# Substitutions in a minibinder against a phage tail protein

The target was a phage tail protein.

Target sequence: MAGNDFGGRMTARLASGSLLSLRGNFTVMSAGQSNEAVTNQDGSTDRVGTPTAPRAEVTFKDASNVDFNTLMTAPRQNFTVHEEFTGVTHYFFNAFFSGEPSSNRLNGELSGLQIVAEAYRRG

Starting minibinder: SEEVAELLNMLRMLRVAKEMAEEDPDSELYRRNFRIAKRDLKEALERAPKGDKDIEKIRKAFLKV

Modelled complex:
């Protein structure tokens, strides 16, 4: 059974020219709907669907040149995330960072962020 | 160069935005995203050096979008 290569360097490029290195986590939610199951008293299950914006959970390297305030206050802009091992590029249109950044000084990770976009394409 | 890489990335972004707008011509959202991507690259090209062989190729490609 042949394995696949995953991970490797992933770099976010913002239209402003900023380059951010991803570290540890890049998880894209692009389906446009979130469903929950609600269990009824008779044992049946209902589906409740909620529209969702395209988004991605990201963890960045907390490099010395990264400014949290700049990341969180930047105006909407186009983002790309490039996967070096696969060659895949993720295109996030008119996006911003959502969440509250959390810096782990022991492992050098800046986590707690999501990219939230108006539109998304992978190619 | 890094500048050429940034401009190429913006050109790719613009082409994807155009494709999305063409796939759903009723989407005002996709049409706006196309306008934004086009504006971003246009402004970047206005700031970019003239006469660079790779940048001039990108300028020509931009005119076709």
């Amino acid at each position: 059974m042949a394995g696949n290569d995953f991970g490797g360097r992933m770099t976010a490029r913002l239209a402003s020219g900023s380059l951010l290195s991803l570290r540890g986590n890049f998880t894209v939610m692009s389906a446009g709907q979130s469903n929950e199951a609600v269990t009824n008293q008779d044992g049946s299950t209902d589906r409740v669907g909620t529209p969702t914006a395209p988004r991605a959970e990201v963890t960045f390297k907390d490099a010395s040149n990264v400014d949290f305030n700049t990341l969180m206050t930047a105006p909407r802009q186009n983002f790309t995330v490039h996967e070096e091992f696969t060659g895949v590029t993720h295109y996030f249109f008119n996006a911003f960072f959502s969440g509250e950044p959390s810096s782990n000084r022991l492992n050098g990770e800046l986590s707690g962020l999501q990219i939230v976009a108006e539109a998304y394409r992978r190619g | 160069s890094e500048e050429v890489a940034e401009l190429l990335n913006m050109l790719r972004m613009l082409r994807v935005a155009k494709e999305m707008a063409e796939e759903d011509p009723d989407s005002e959202l996709y049409r706006r995203n196309f306008r934004i991507a086009k504006r971003d690259l246009k402004e970047a090209l206005e700031r970019a050096p003239k006469g660079d062989k790779d940048i001039e190729k990108i300028r020509k490609a931009f005119l076709k979008v």

All structures and changes in binding were predicted by computation, and none was measured experimentally.

## Mutant 1

The binder received phenylalanine in place of Arg12, arginine in place of Met20 and asparagine in place of Ala37. The modelled interface deteriorated sharply, leaving no reliable pose, and the starting design remained the parent. Met20, on helix 1, had rested against target Phe93 and Arg121, while the other two residues only grazed the target. Arginine may have spoiled that packing and repelled Arg121.

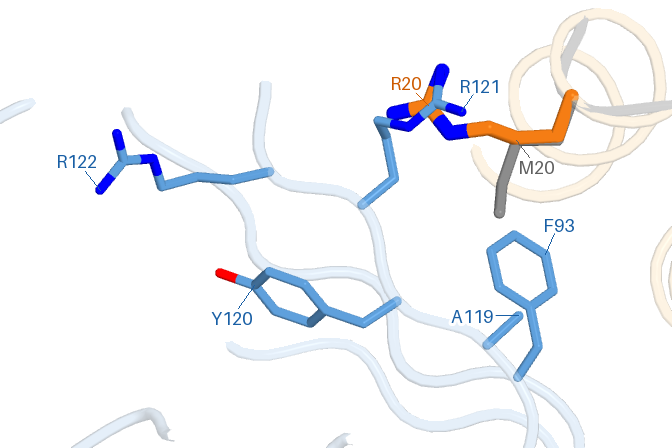
Arginine (orange) in place of binder Met20 (gray), overlaid on the parent's pose, with target residues including Phe93 and Arg121 in blue. These views use one predicted model apiece and draw its polar contacts as dashes; the text counts only contacts that most of the models share.

## Mutant 2

Aspartate in place of Asn9, valine in place of Arg12 and isoleucine in place of Asn33 left predicted binding about the same. Asp9 kept the hydrogen bond to target Thr80 and formed a salt bridge with target Arg13. Val12 met target Tyr91, and Ile33 stayed against target Phe93. Packing lost at binder Val16, Ala17 and Tyr30 may have offset the gains, and the parent was kept.

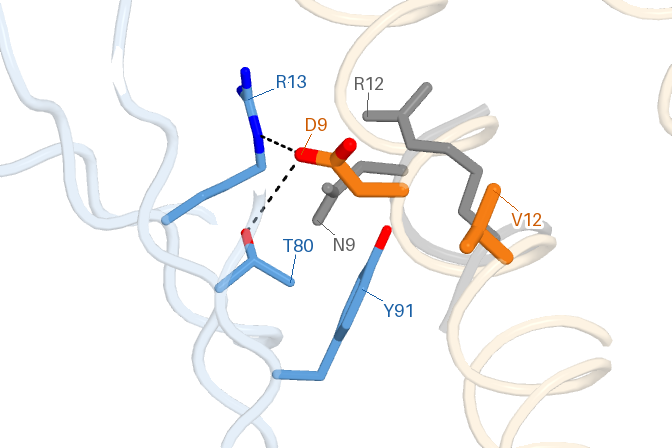
Aspartate in place of Asn9 and valine in place of Arg12, with target Arg13, Thr80 and Tyr91.

## Mutant 3

With tryptophan in place of Asn9 and arginine in place of Leu29, the modelled interaction was essentially unchanged. Trp9 retained the hydrogen bond to target Thr80 and spread onto the target's Leu14, Ala15 and Asn78. Arg29 bonded to the backbone of target Glu118, but binder Glu2 lost its salt bridge to target Arg13. The wider footprint brought no net benefit and was not carried forward.

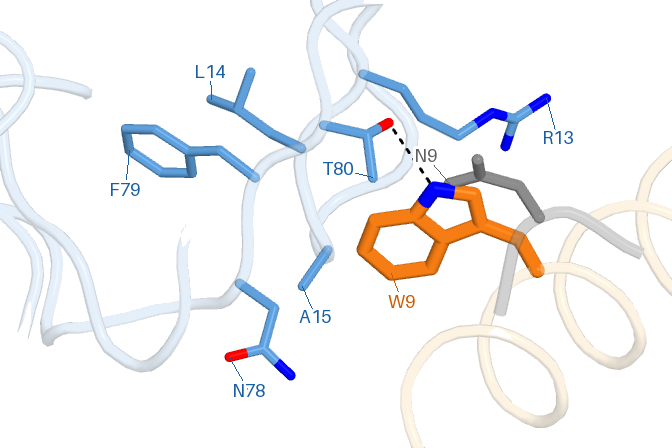
Tryptophan in place of Asn9, with target Arg13, Leu14, Ala15, Asn78 and Thr80.

## Mutant 4

Aspartate in place of Met13, phenylalanine in place of Ala17 and histidine in place of Arg32 were predicted to diminish binding greatly. The binder could not be placed with confidence. Met13 had covered the target's Asn78, Tyr91 and Phe93, Ala17 had adjoined Phe93, and Arg32 had paired with target Glu118. Burying a charge on this aromatic patch, or crowding it with a ring, could explain the loss.

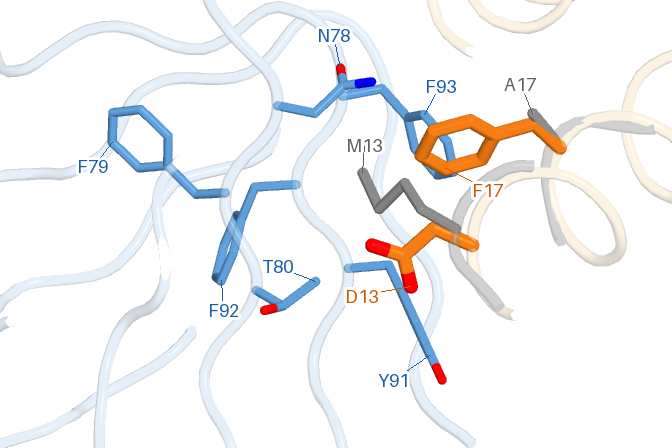
Aspartate in place of Met13 and phenylalanine in place of Ala17, overlaid on the parent's pose beside target Tyr91 and Phe93.

## Mutant 5

This mutant carried isoleucine in place of Met20, glutamine in place of Arg32 and valine in place of Asn33. The modelled interaction got weaker. Ile20 and Val33 kept their predecessors' contacts, including target Phe93, but neutral Gln32 gave up the salt bridge to target Glu118. That loss may have contributed, as may the poorer fit of β-branched residues in helices.

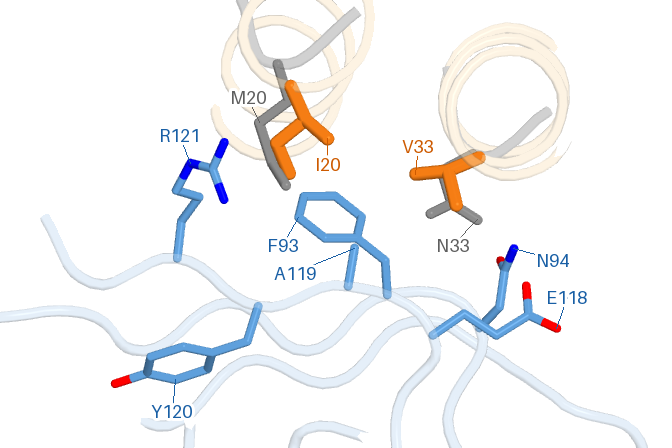
Isoleucine in place of Met20 and valine in place of Asn33, with target Phe93, Glu118 and Arg121.

## Mutant 6

With leucine in place of Met13, asparagine in place of Arg32 and leucine in place of Asp40, the modelled interface deteriorated severely. No dependable pose remained to explain why. Leucine may have fitted the target's aromatic patch less well than methionine, and asparagine could not reproduce the charge pairing with target Glu118.

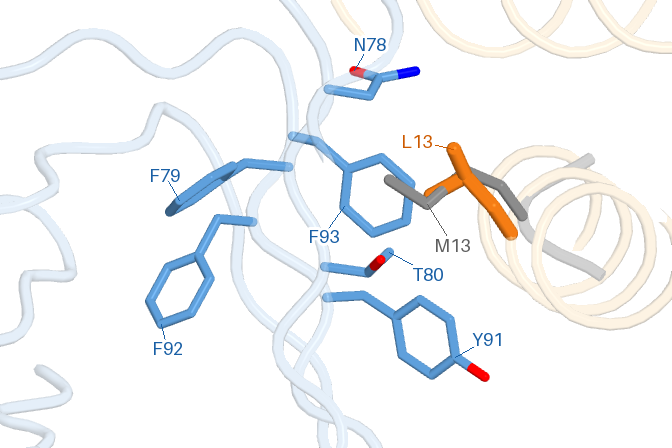
Leucine in place of Met13, with target Asn78, Tyr91 and Phe93.

## Mutant 7

Proline in place of Ala17, methionine in place of Leu29 and tyrosine in place of Ala37 made the modelled interaction far weaker, with no trustworthy pose. Proline lacks the backbone hydrogen that a helix needs and may have distorted helix 1 where it met target Phe93. Tyrosine also added bulk where Ala37 had just reached target Asn78.

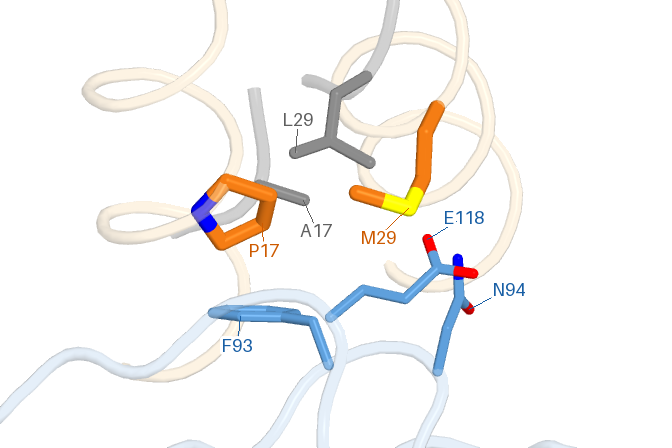
Methionine in place of Leu29 and proline in place of Ala17, with target Phe93, Asn94 and Glu118.

## Mutant 8

With asparagine in place of Arg12 and glutamate in place of Ile36, the modelled interface improved, and this mutant became the parent. Both old residues had only skimmed the target. Asn12 now lay against target Tyr91, and Glu36, on helix 2, formed a hydrogen bond with Asn94 in a target loop. A carboxylate plausibly suited that amide better than a hydrocarbon had, although neither substitution was tested alone.

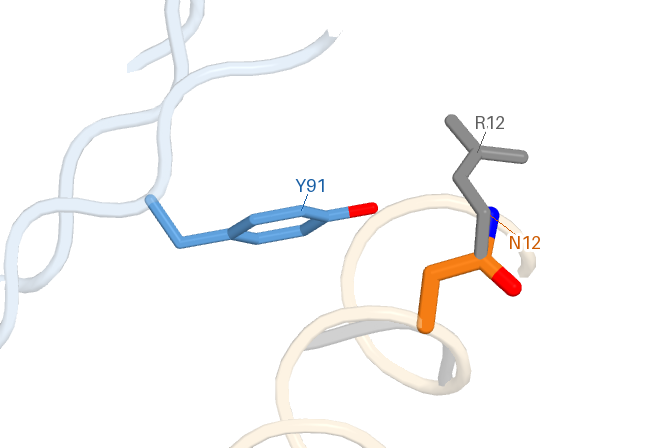
Asparagine in place of Arg12, with target Tyr91.

## Mutant 9

Threonine in place of Glu6, asparagine in place of Met10 and isoleucine in place of Met13 were predicted to boost binding, and all three were carried forward. Where Glu6 had made only glancing contact, Thr6 hydrogen-bonded to target Arg13 and touched target Gly17. Met10 had lacked a steady partner, whereas Asn10 bonded to the backbone of target Ala15. Ile13 kept methionine's contacts and added target Thr80. The combination appeared to match short polar groups to the target's loop and a compact hydrophobic group to its strands.

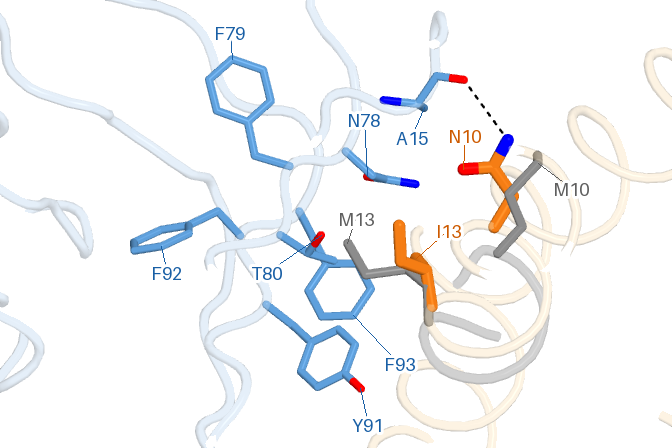
Isoleucine in place of Met13 and asparagine in place of Met10, with target Ala15, Thr80, Tyr91 and Phe93.

## Mutant 10

The new parent received isoleucine in place of Thr6, methionine in place of Ile13 and alanine in place of Val16. The modelled interaction got weaker. Ile6 could not hydrogen-bond to target Arg13, Met13 lost target Thr80, and Ala16 fell short of target Phe93 and Arg121. Binder Asn10 also left the target loop. A new salt bridge from binder Glu19 to target Arg121 apparently did not compensate.

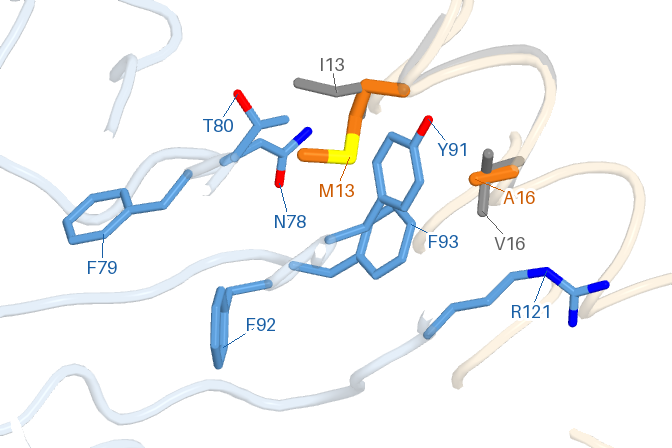
Methionine in place of Ile13 and alanine in place of Val16, with target Thr80, Tyr91, Phe93 and Arg121.

## Mutant 11

Arginine in place of Thr6, tyrosine in place of Asn10 and arginine in place of Asn33 were predicted to diminish binding. Arg6 and Tyr10 both bonded to the backbone of target Ala15, but the hydrogen bond from position 6 to target Arg13 disappeared. Arg33 took over target Glu118 from binder Arg32, merely exchanging salt bridges. The contacts did not clearly explain the decline.

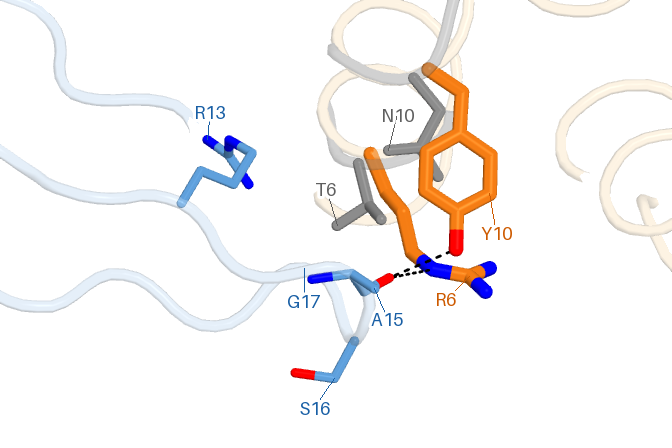
Arginine in place of Thr6 and tyrosine in place of Asn10, with target Arg13, Ala15, Ser16 and Gly17.

## Mutant 12

With glutamine in place of Thr6, tyrosine in place of Ala17 and valine in place of Leu29, the modelled interface deteriorated greatly. Gln6 still bonded to target Arg13, and Tyr17 gained hydrogen bonds to target Asn78 and Asn94. However, Val29 scarcely reached target Glu118, and binder Asn10 and Asn33 lost their contacts. The large ring at position 17 may have wedged the surfaces apart.

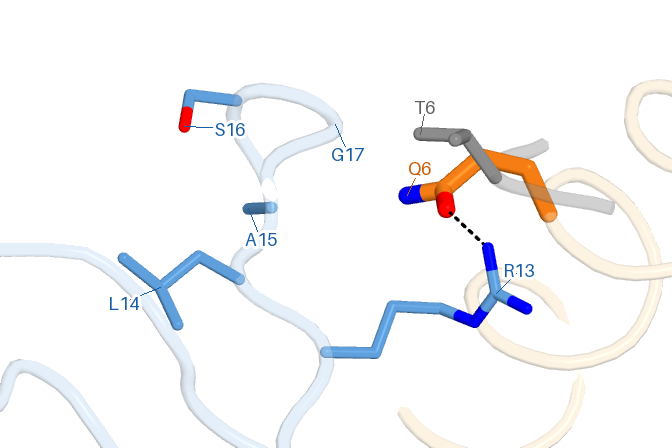
Glutamine in place of Thr6, with target Arg13, Ala15 and Gly17.

## Mutant 13

Alanine in place of Asn10, tyrosine in place of Asn33 and leucine in place of Ala37 made the modelled interaction much weaker. Ala10 lost the bond to target Ala15. Tyr33 gained packing and a hydrogen bond to target Glu118, while Leu37 remained marginal. Binder Thr6, Ile13 and Ala17 all lost packing, suggesting that added bulk on helix 2 had displaced helix 1.

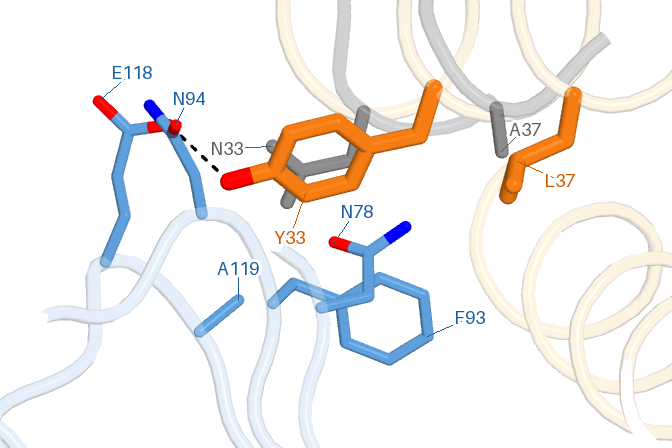
Tyrosine in place of Asn33 and leucine in place of Ala37, with target Asn78, Phe93 and Glu118.

## Mutant 14

With alanine in place of Val16 and leucine in place of Asn33, the modelled interface held roughly steady, and the parent was kept. Leu33 preserved the contact with target Phe93. Ala16 again lost target Phe93 and Arg121, while binder Glu19 paired with the latter. This tolerance hinted that the decline in mutant 10 owed more to positions 6 and 13.

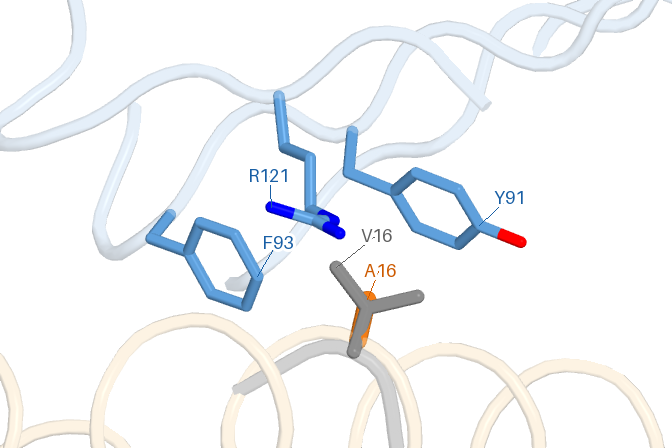
Alanine in place of Val16, with target Tyr91, Phe93 and Arg121.

## Mutant 15

This mutant carried glutamine in place of Leu8, arginine in place of Lys18 and phenylalanine in place of Asp40. The modelled interaction got stronger, making it the new parent. Positions 8 and 18 had no lasting target contact before or after. Phe40 reached target Ala15, which Asp40 had not engaged. Covering that methyl group with a nonpolar ring was the likeliest source of the gain, though the other substitutions could have acted indirectly.

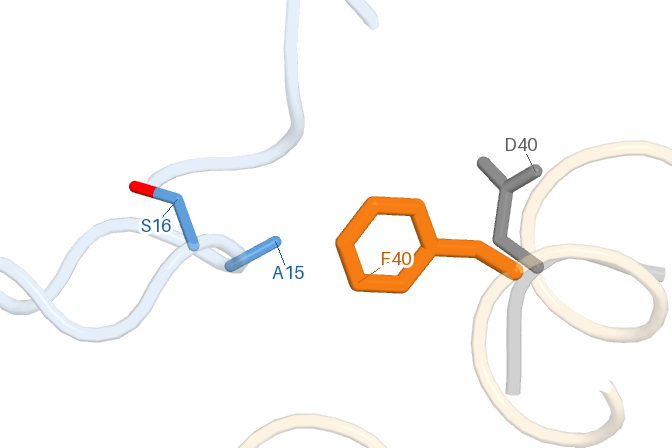
Phenylalanine in place of Asp40, with target Ala15 and Ser16.

## Mutant 16

Tryptophan in place of Ile13, tyrosine in place of Arg32 and histidine in place of Phe40 were predicted to diminish binding drastically, and the pose became uncertain. Tryptophan was probably too large for the space Ile13 had filled among target Asn78, Thr80, Tyr91 and Phe93. Histidine also offered target Ala15 a more polar ring. Arg32 had only brushed target Glu118 in this parent.

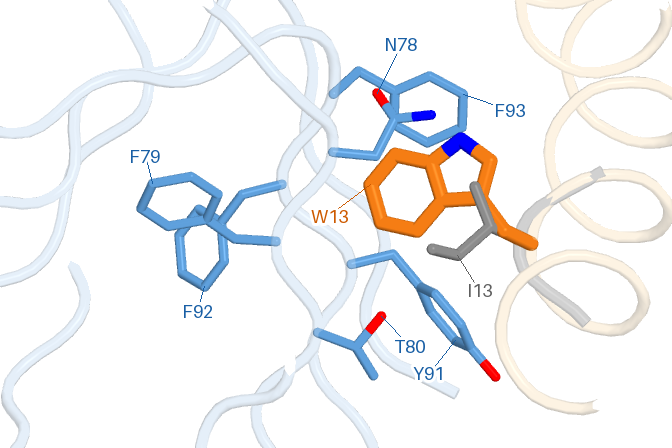
Tryptophan in place of Ile13, with target Asn78, Thr80, Tyr91 and Phe93.

## Mutant 17

With glutamine in place of Glu2, methionine in place of Asn10 and valine in place of Phe40, the modelled interface deteriorated. Gln2 lost the salt bridge to target Arg13, Met10 lost the hydrogen bond to the backbone of target Ala15, and the shorter Val40 no longer reached that alanine. Any of these losses could have contributed.

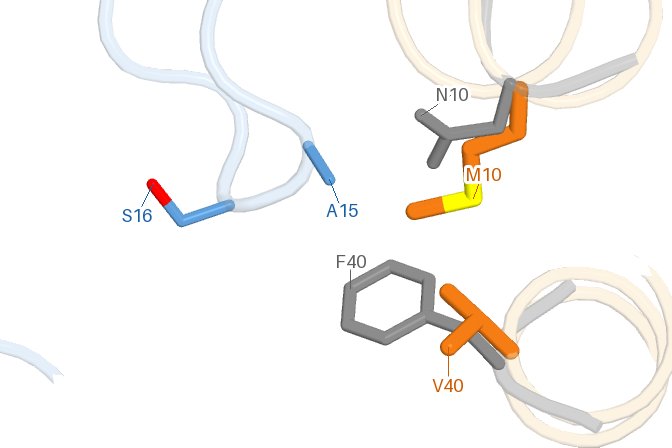
Methionine in place of Asn10 and valine in place of Phe40, with target Ala15 and Ser16.

## Mutant 18

Leucine in place of Asn9 and phenylalanine in place of Asn33 made the modelled interaction far weaker. Leu9 kept its packing but lost the hydrogen bond to target Thr80, which the tolerated aspartate and tryptophan had preserved. Phe33 spread onto target Asn94, Glu118 and Ala119, while binder Leu29 and Tyr30 lost their packing there. As in mutant 13, a ring at position 33 seemed to gain contacts at other residues' expense.

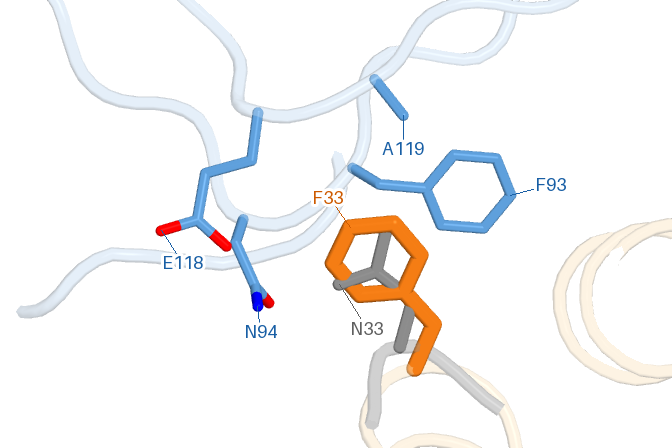
Phenylalanine in place of Asn33, with target Phe93, Asn94, Glu118 and Ala119.

## Mutant 19

Glutamate in place of Thr6, methionine in place of Ile13 and aspartate in place of Phe40 were predicted to diminish binding. These returns to the starting residues gave up packing against target Gly17, Thr80 and Ala15, respectively. Binder Asn10 also lost its hydrogen bond, suggesting that its hold on the loop depended on nearby residues.

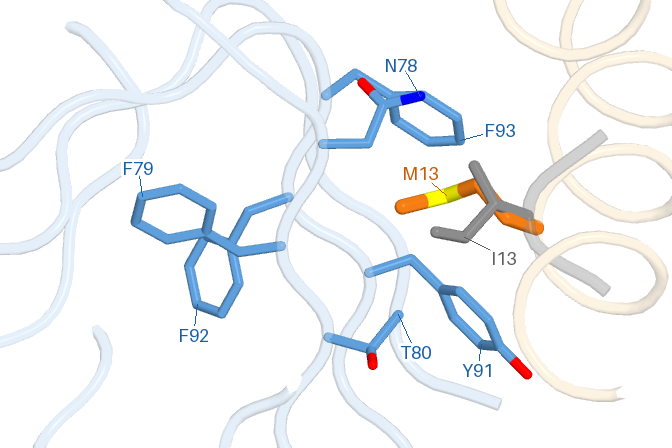
Methionine in place of Ile13, with target Asn78, Thr80, Tyr91 and Phe93.

## The best design and what the predictions favored

Mutant 15 was the best design, with a confidently modelled interface and far stronger predicted binding than the start. It had accumulated Thr6, Gln8, Asn10, Asn12, Ile13, Arg18, Glu36 and Phe40.

Final sequence: SEEVATLQNNLNILRVAREMAEEDPDSELYRRNFREAKRFLKEALERAPKGDKDIEKIRKAFLKV

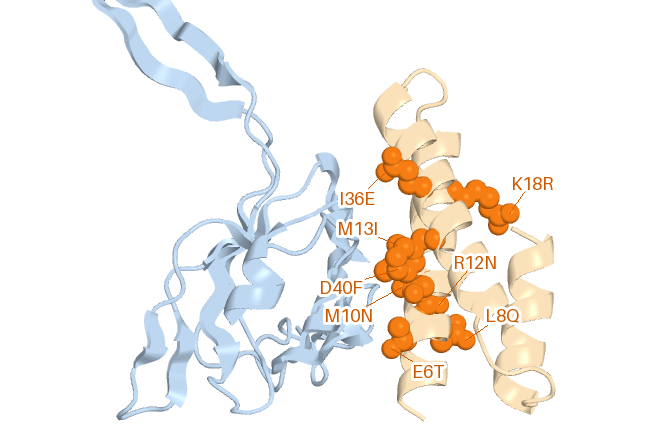
The final complex, with the target pale blue, the binder pale orange and side chains that differ from the start as orange spheres.

The predictions favored a closely fitted hydrophobic face over target Tyr91 and Phe93, built from binder Ile13, a small Ala17, Met20 and the more forgiving Val16. Beside it, they favored a hydrogen bond from binder position 9 to target Thr80, and Thr6, Asn10 and Phe40 around the target's Ala15 and Gly17, supplying short polar groups and a nonpolar ring. Acidic binder residues 2 and 23 paired with target Arg13 and Arg121, while binder Leu29 and Tyr30 covered target Glu118 and Ala119. Binder position 33 accepted asparagine, leucine or isoleucine.

The predictions disfavored mutants with charge at binder position 13 or 20, leucine or tryptophan at 13, proline at 17, aromatic rings at 17 or 33, or nonpolar side chains at 9 or 10. Because substitutions always came in groups, these preferences remained inferences. Extra contacts from a bulky residue did not help when established contacts were lost.